Fitting a nanobody to a plasmid stabilization protein

The site considered here, on a plasmid stabilization protein from the Parcubacteria group, mixes nonpolar side chains with arginines and acidic residues across strands and helices. A binder must cover nonpolar surface while compensating any charged or hydrogen-bonding group that it removes from water. All structures and binding effects described here are computed, and none is measured.

The target sequence is: MQVVRHRRFVKQAKKLPIALRLKARERVELLMRDARHPLLNDHPLHSPYDGCRSINITGDYRVVYRKITPDIIELRAIGTHPELYGD

The starting nanobody, numbered sequentially rather than by an antibody scheme, is: QWQLVESGGGLVQAGGSLRLSCTASGRGSIILLMGWYRQTAGNEREWVAYITSRGSTKYADSVKGRFTISRDNAKNTVYLQMNSLKPEDTAVYYCAAIYRPIGSTDDDERFLSWGQGTPVTVSS

The two are predicted to dock like this:
Amino acid sequence: MQVVRHRRFVKQAKKLPIALRLKARERVELLMRDARHPLLNDHPLHSPYDGCRSINITGDYRVVYRKITPDIIELRAIGTHPELYGD
Amino acid sequence: QWQLVESGGGLVQAGGSLRLSCTASGRGSIILLMGWYRQTAGNEREWVAYITSRGSTKYADSVKGRFTISRDNAKNTVYLQMNSLKPEDTAVYYCAAIYRPIGSTDDDERFLSWGQGTPVTVSS
């Protein structure tokens, strides 16, 4: 199982404290082991993020990702719910 | 500057064969995996096959036994041999590569790059 990153994700993650980036990594690893884990709240997104999914990190932070193959996901964005979805 | 260039698409009758190729060019990157995707108008892109730098291959169920992915490491080129083509294989075929920048200290930095696509039409 592999993880690739969109450049938008990389840029957004650089603005976050190291502790939050490490938590995001932990949650992505959990996603790869058990996508149904309650902490993740893994769910599909719709317009404008058709084809993407969301997981919870901690607090209001989310990671937006896309399945590329059965073995590979692409992390596309990270941020708070308002930052990502405009609310 | 880093790029993927596909070739080999075209028109073929059902039951026929085509061979696609994709060459990765550029500097400063280590290619970890290359693969093929396809897309029809109005639909999500669909994964077809990939091959790792170490030669491991994987295929979508819809193409197993008909398509073969291979590579030429000296040329940074992958090939998709498509046999027993069906009208439902009609799509724009995109090459993709997963790569890591040379000299990166972050082993988690992996990026995905796409080619511009090569159209394949399978007529009945």

Initially, the binder's framework and CDR2 meet target residues Ile68 to Asp71, while its CDR3 loop reaches target residues including Val4, Arg5, Arg7, Val10 and Arg25. Each design is made from, and compared with, the best one so far, called the parent.

The first design is K58R/F111E. In the parent, CDR2 residue Lys58 forms a salt bridge with target Asp71, and CDR3 residue Phe111 rests against target Arg7 and Val10. For this variant, predicted affinity falls sharply. No reliable bound arrangement emerges, so neither replacement can be singled out.

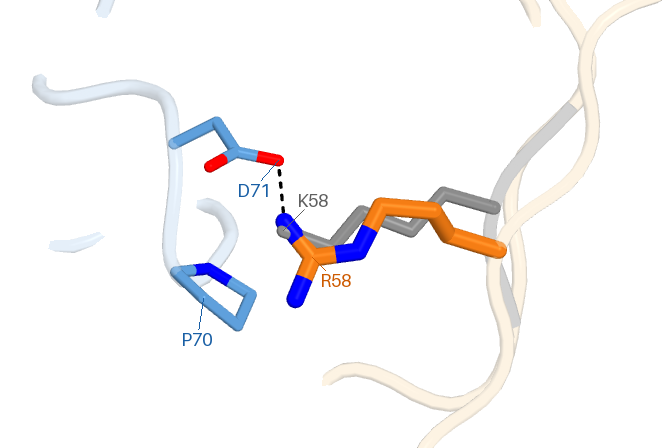
K58R is shown with the old side chain in gray, the new one in orange, and target Pro70 and Asp71 in blue. Only one of the repeated predictions is pictured each time, with dashes for its possible hydrogen bonds; the description keeps to bonds found in a majority of the models.

E109W/R110P/F111E alters consecutive CDR3 residues. Glu109 grazes target Arg5, Arg110 lies against target Val4 and bonds backbone to backbone with Arg5, and Phe111 covers target Arg7 and Val10. Introducing these replacements gives a predicted improvement in binding, and this design becomes the parent. Trp109 now lies among target Val3, Arg5, Arg25, Val28 and Leu75, Pro110 keeps the backbone bond, and Glu111 forms a salt bridge with Arg5 while touching Val10. Elsewhere, binder Tyr37 gains a hydrogen bond to target Thr69, while binder Tyr50 and Lys58 lose their bonds to Asp71. Burial of the large indole ring plausibly helps, although the three replacements are not separated here.

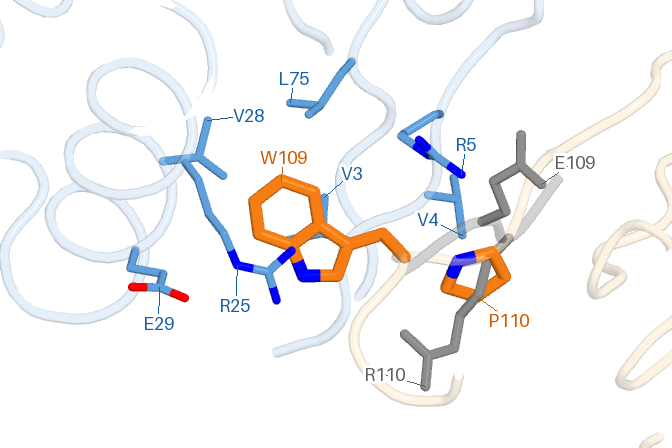
E109W and R110P are shown with target Val3, Val4, Arg5, Arg25, Val28 and Leu75.

W109Y/E111W exchanges that tryptophan and the glutamate paired with target Arg5. Carrying both replacements, the binder is expected to attach far less firmly. It finds no dependable placement, perhaps because a smaller ring and a lost charge weaken its hold around Arg5.

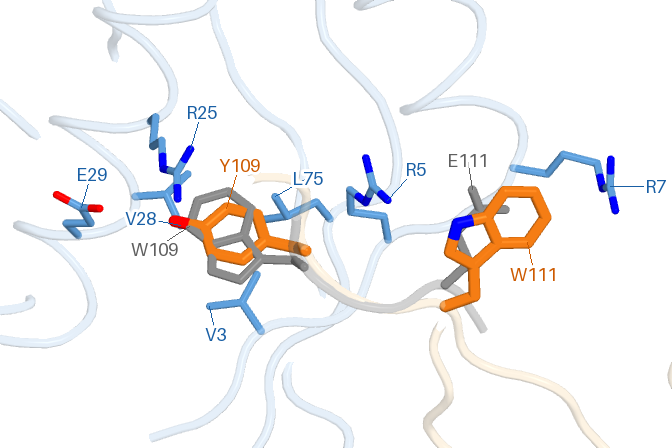
W109Y/E111W is shown with target Val3, Arg5, Arg7, Arg25 and Leu75.

I98F replaces a CDR3 isoleucine that touches target Val4. The variant's computed affinity sinks far below the parent's. Phe98 reaches target Val4, Ile68 and Ile72, so lost contact is not the explanation; the ring may be too bulky to sit comfortably.

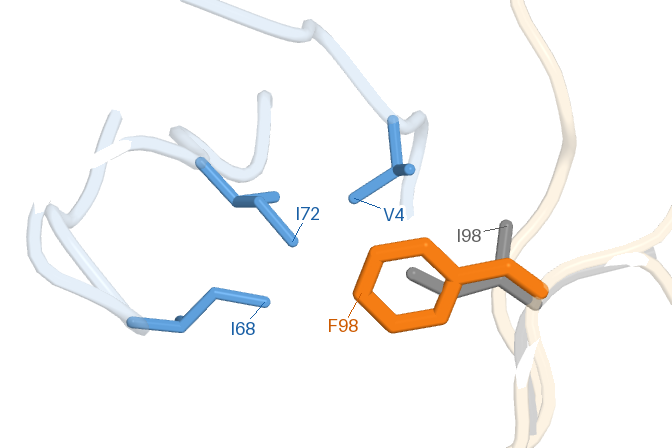
I98F is shown with target Val4, Ile68 and Ile72.

D108E/W109M/P110Y changes an aspartate that only brushes target Arg5, the tryptophan beside it, and the proline bonded to the Arg5 backbone. In their presence, modelled binding appears greatly diminished. The complex is too uncertain to divide the loss among them.

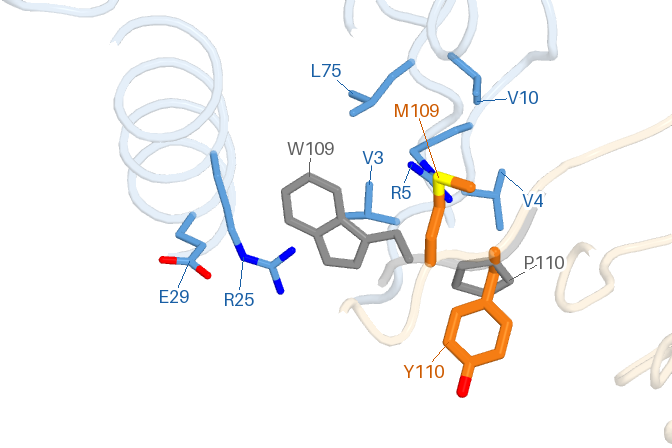
W109M and P110Y, superimposed on the parent's pose, are shown with target Val3, Val4, Arg5 and Arg25.

K58E reverses the charge of a binder lysine now at the fringe of target Asp71. Taken alone, it is predicted to make binding much less tight. Glu58 has no lasting contact, and the bond from binder Tyr37 to target Thr69 disappears. Repulsion from Asp71 may shift this side of the interface.

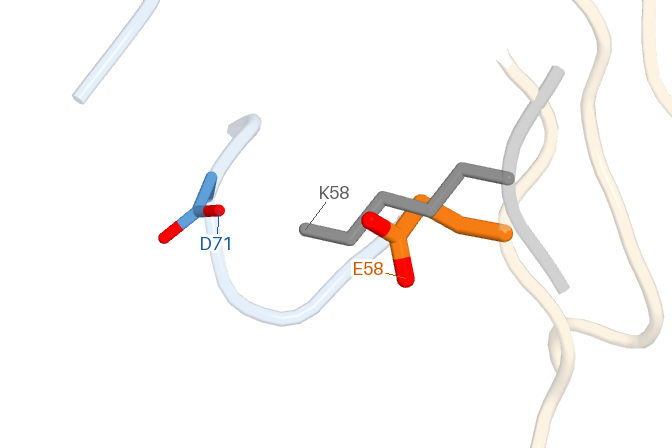
K58E is shown beside target Asp71.

W109E restores the original glutamate in place of the ring that meets target Val3, Arg5, Arg25, Val28 and Leu75. Predicted affinity falls steeply, and no credible complex forms. This single replacement indicates that the parent depends on Trp109, probably for its broad packing surface.

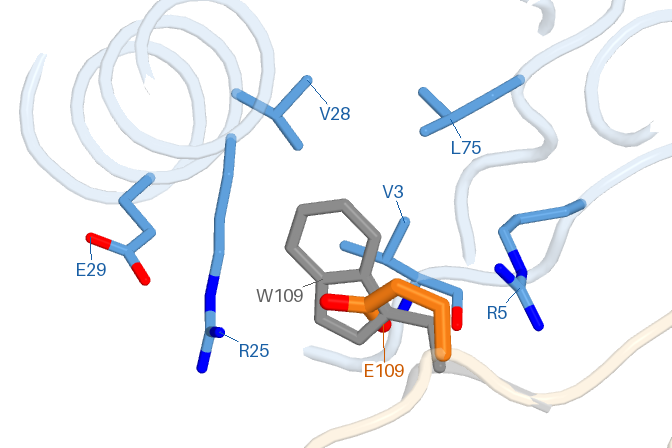
W109E is shown with target Val3, Arg5, Arg25, Val28 and Leu75.

P110M replaces the proline whose backbone bonds to target Arg5. The result is a large decline in computed binding, with no well-defined pose. Methionine could make the same bond, so proline's value may lie in restricting the loop's shape.

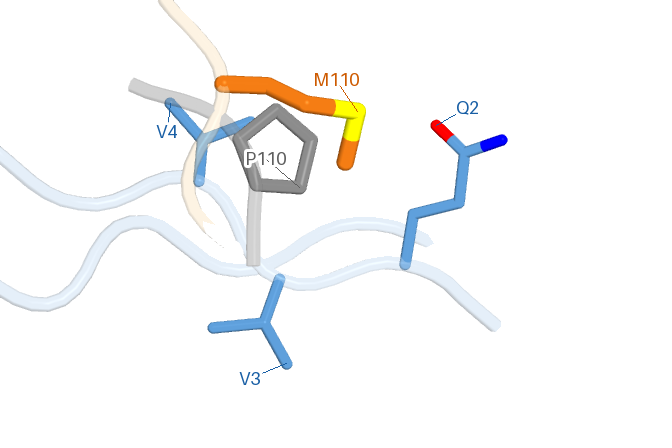
P110M is shown with target Gln2, Val3 and Val4.

P110V/E111I changes that proline together with the glutamate that meets target Arg5 and Val10. With this pair, the binder is expected to hold far less firmly. Its contacts cannot be assigned, but losing both a backbone restraint and a salt bridge is a plausible cause.

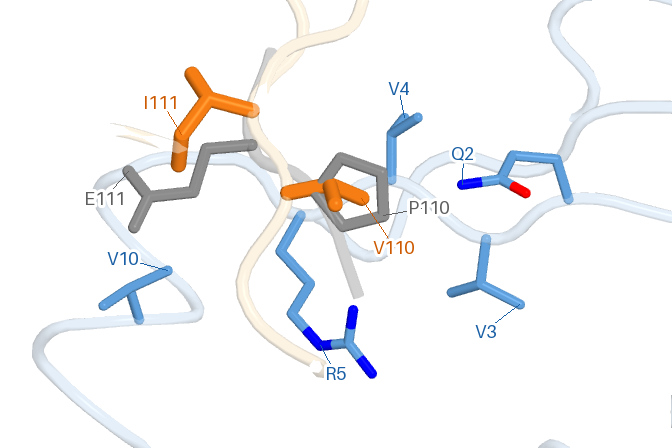
P110V/E111I is shown with target Gln2, Val3, Val4, Arg5 and Val10.

P110L puts leucine at the same backbone contact with target Arg5. Modelled affinity sinks far below the parent's, and the binding geometry is unresolved. As with methionine, nonpolar character seems no substitute for the proline ring.

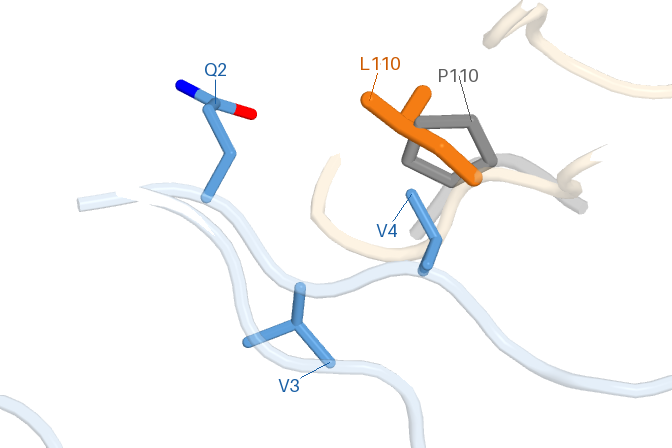
P110L is shown with target Gln2, Val3 and Val4.

D107P/L112V flanks this CDR3 segment. Asp107 has a backbone hydrogen bond to target Arg25, while Leu112 touches target Val4, Ile68 and Glu74 and pairs with the Arg5 backbone. In the presence of both replacements, predicted binding appears enhanced, and this design becomes the parent. Pro107 has no persistent contact here, and Val112 keeps the leucine's partners except Ile68. The contacts do not explain the gain, though a stiffer loop or valine's preference for extended backbone could.

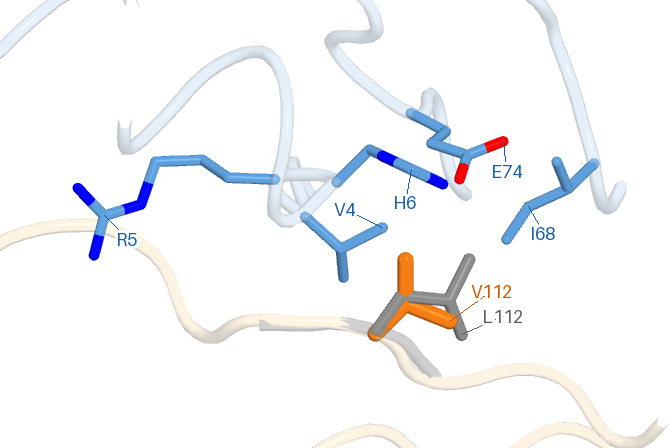
L112V is shown with target Val4, Arg5, His6, Ile68 and Glu74.

I98W enlarges the binder isoleucine lying against target Val4 and Ile72. On its own, it is predicted to make binding much less tight. Trp98 keeps both partners and adds target Ile68, echoing phenylalanine and suggesting that this space suits a compact side chain.

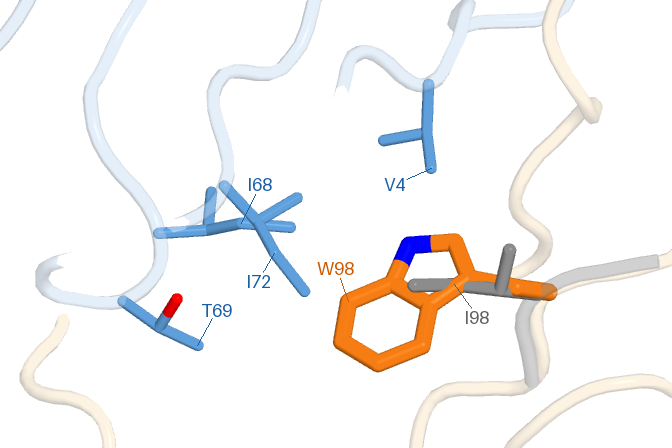
I98W is shown with target Val4, Ile68, Thr69 and Ile72.

W109E/E111H removes the indole spanning target Val3, Arg25 and their neighbors, along with a glutamate that here touches target Val10. Computed affinity falls heavily. No trustworthy pose results, and the loss of tryptophan alone could account for that.

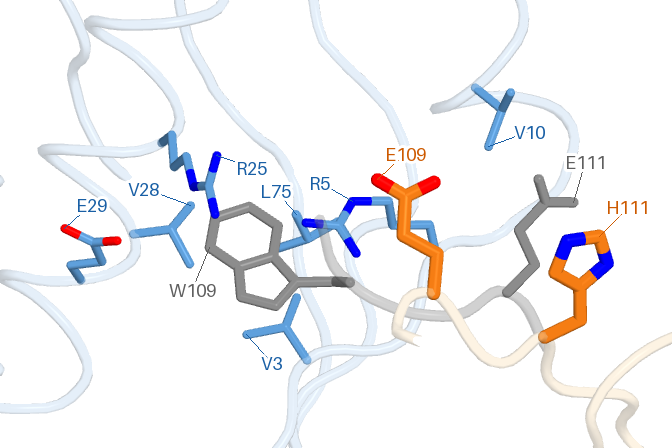
W109E/E111H is shown with target Val3, Arg5, Val10, Arg25 and Leu75.

W109E/V112I removes the same indole and lengthens the valine lying against target Val4 and Glu74. Introducing the pair brings a large predicted decline in binding. Ile112 preserves the valine's contacts, whereas Glu109 forms salt bridges with target Arg5 and Arg25 but gives up Val3, Val28 and Leu75, making it the likelier cause.

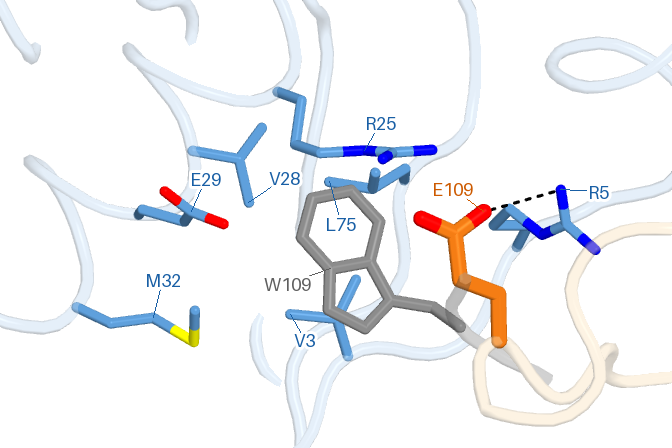
W109E, from W109E/V112I, is shown with target Val3, Arg5, Arg25, Val28 and Leu75.

W109E is next made alone in the parent containing Pro107 and Val112, where the tryptophan has the same partners. Carrying it, the binder is expected to attach far less firmly. Glu109 again pairs with target Arg5 and Arg25, which suggests that complementary charge cannot repay the lost nonpolar packing.

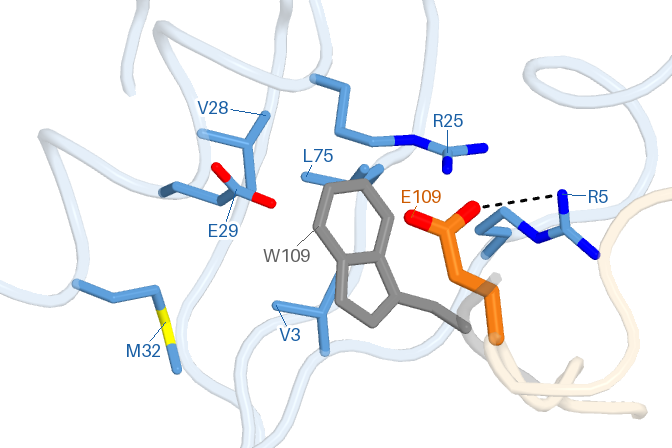
W109E is shown with target Val3, Arg5, Arg25, Val28, Met32 and Leu75.

I102P changes a CDR3 residue with no sustained target contact. The variant's predicted affinity rises above the parent's, and the replacement is carried forward. Pro102 also lacks a steady partner, so the benefit is presumably indirect, perhaps through a more ordered loop.

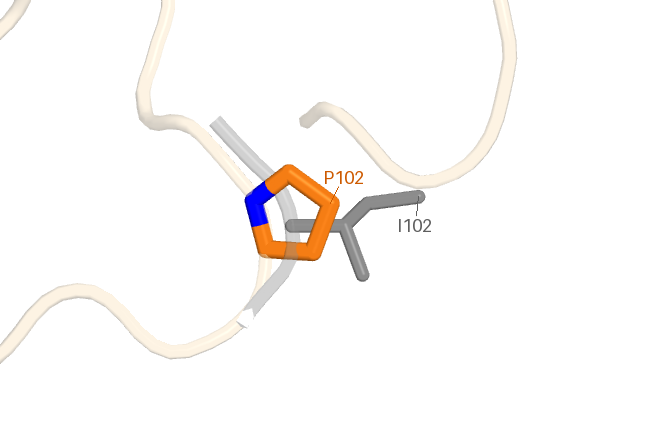
I102P is shown with no target residue near enough to draw.

Y50R/V112S replaces a CDR2 tyrosine resting on target Thr69 and the valine beside target Val4 and Glu74. With both present, modelled binding appears diminished. Arg50 makes no stable contact, while Ser112 keeps the valine's partners and adds a hydrogen bond to Glu74. That bond may not offset losing the tyrosine's packing or the valine's nonpolar surface.

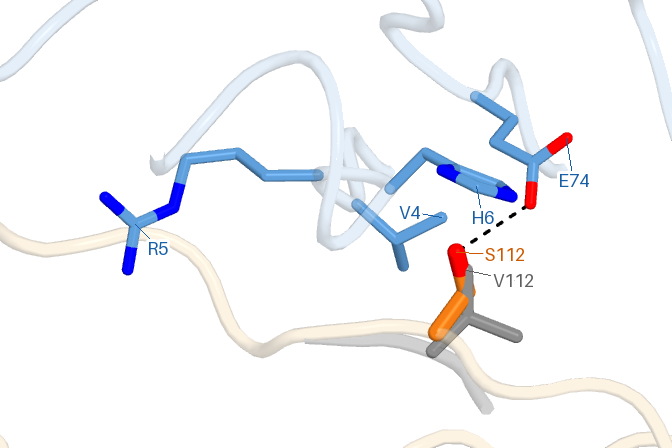
V112S is shown with target Val4, Arg5, His6 and Glu74.

P110R/E111F restores two starting residues, replacing the proline bonded to target Arg5 and the glutamate that meets target Arg5 and Val10. This variant is predicted to bind much less tightly than the parent. It has no convincing pose despite retaining Trp109, suggesting that the tryptophan needs support from its neighbors.

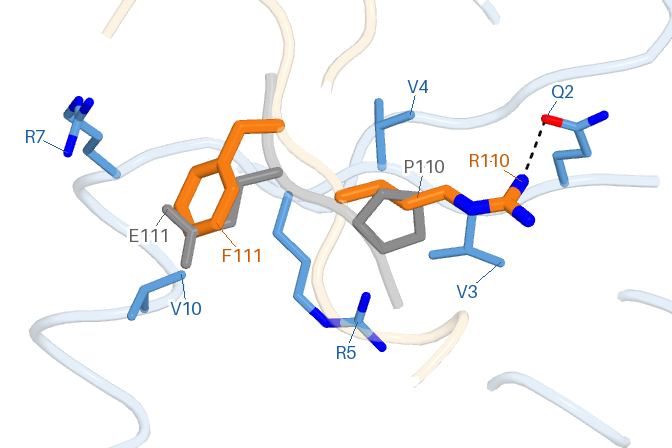
P110R/E111F is shown with target Val3, Val4, Arg5, Arg7 and Val10.

The best design overall is I102P/D107P/E109W/R110P/F111E/L112V, predicted to bind far better than the start through a confidently modelled interface. Its sequence is: QWQLVESGGGLVQAGGSLRLSCTASGRGSIILLMGWYRQTAGNEREWVAYITSRGSTKYADSVKGRFTISRDNAKNTVYLQMNSLKPEDTAVYYCAAIYRPPGSTDPDWPEVSWGQGTPVTVSS

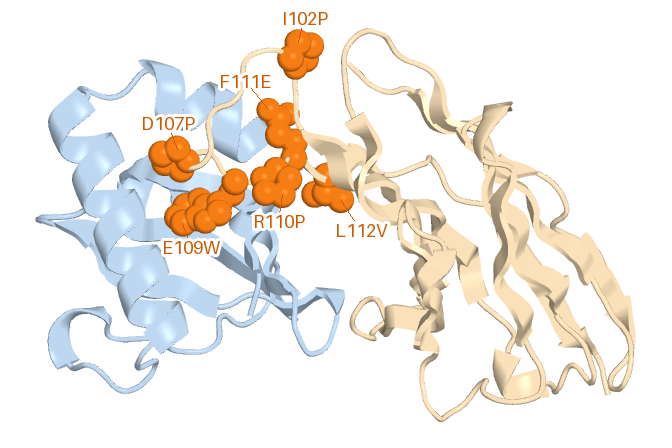
The final complex is shown with the target in pale blue, the binder in pale orange, and side chains that differ from the start as orange spheres.

The predictions favor an interface carried by binder residues 109 to 112, with backbone hydrogen bonds to target Arg5. They prefer tryptophan at 109, covering target Val3, Val28, Leu75 and the nearby arginines, and proline at 110. Glutamate at 111, paired with target Arg5, and valine at 112, against target Val4 and Glu74, fit this arrangement, though neither is tested alone. Proline is also favored at binder position 102 and accommodated at 107, where the final model shows a backbone hydrogen bond to target Arg25. Around this core, binder Ile98 supplies compact packing, and the aromatic Tyr37, Trp47, Tyr50 and Trp114 cover target Ile68 to Pro70 and Glu74. In the binder, the predictions argue against large aromatic rings at 98, negative charge at 58, more flexible residues at 110, and trading the tryptophan at 109 for salt bridges.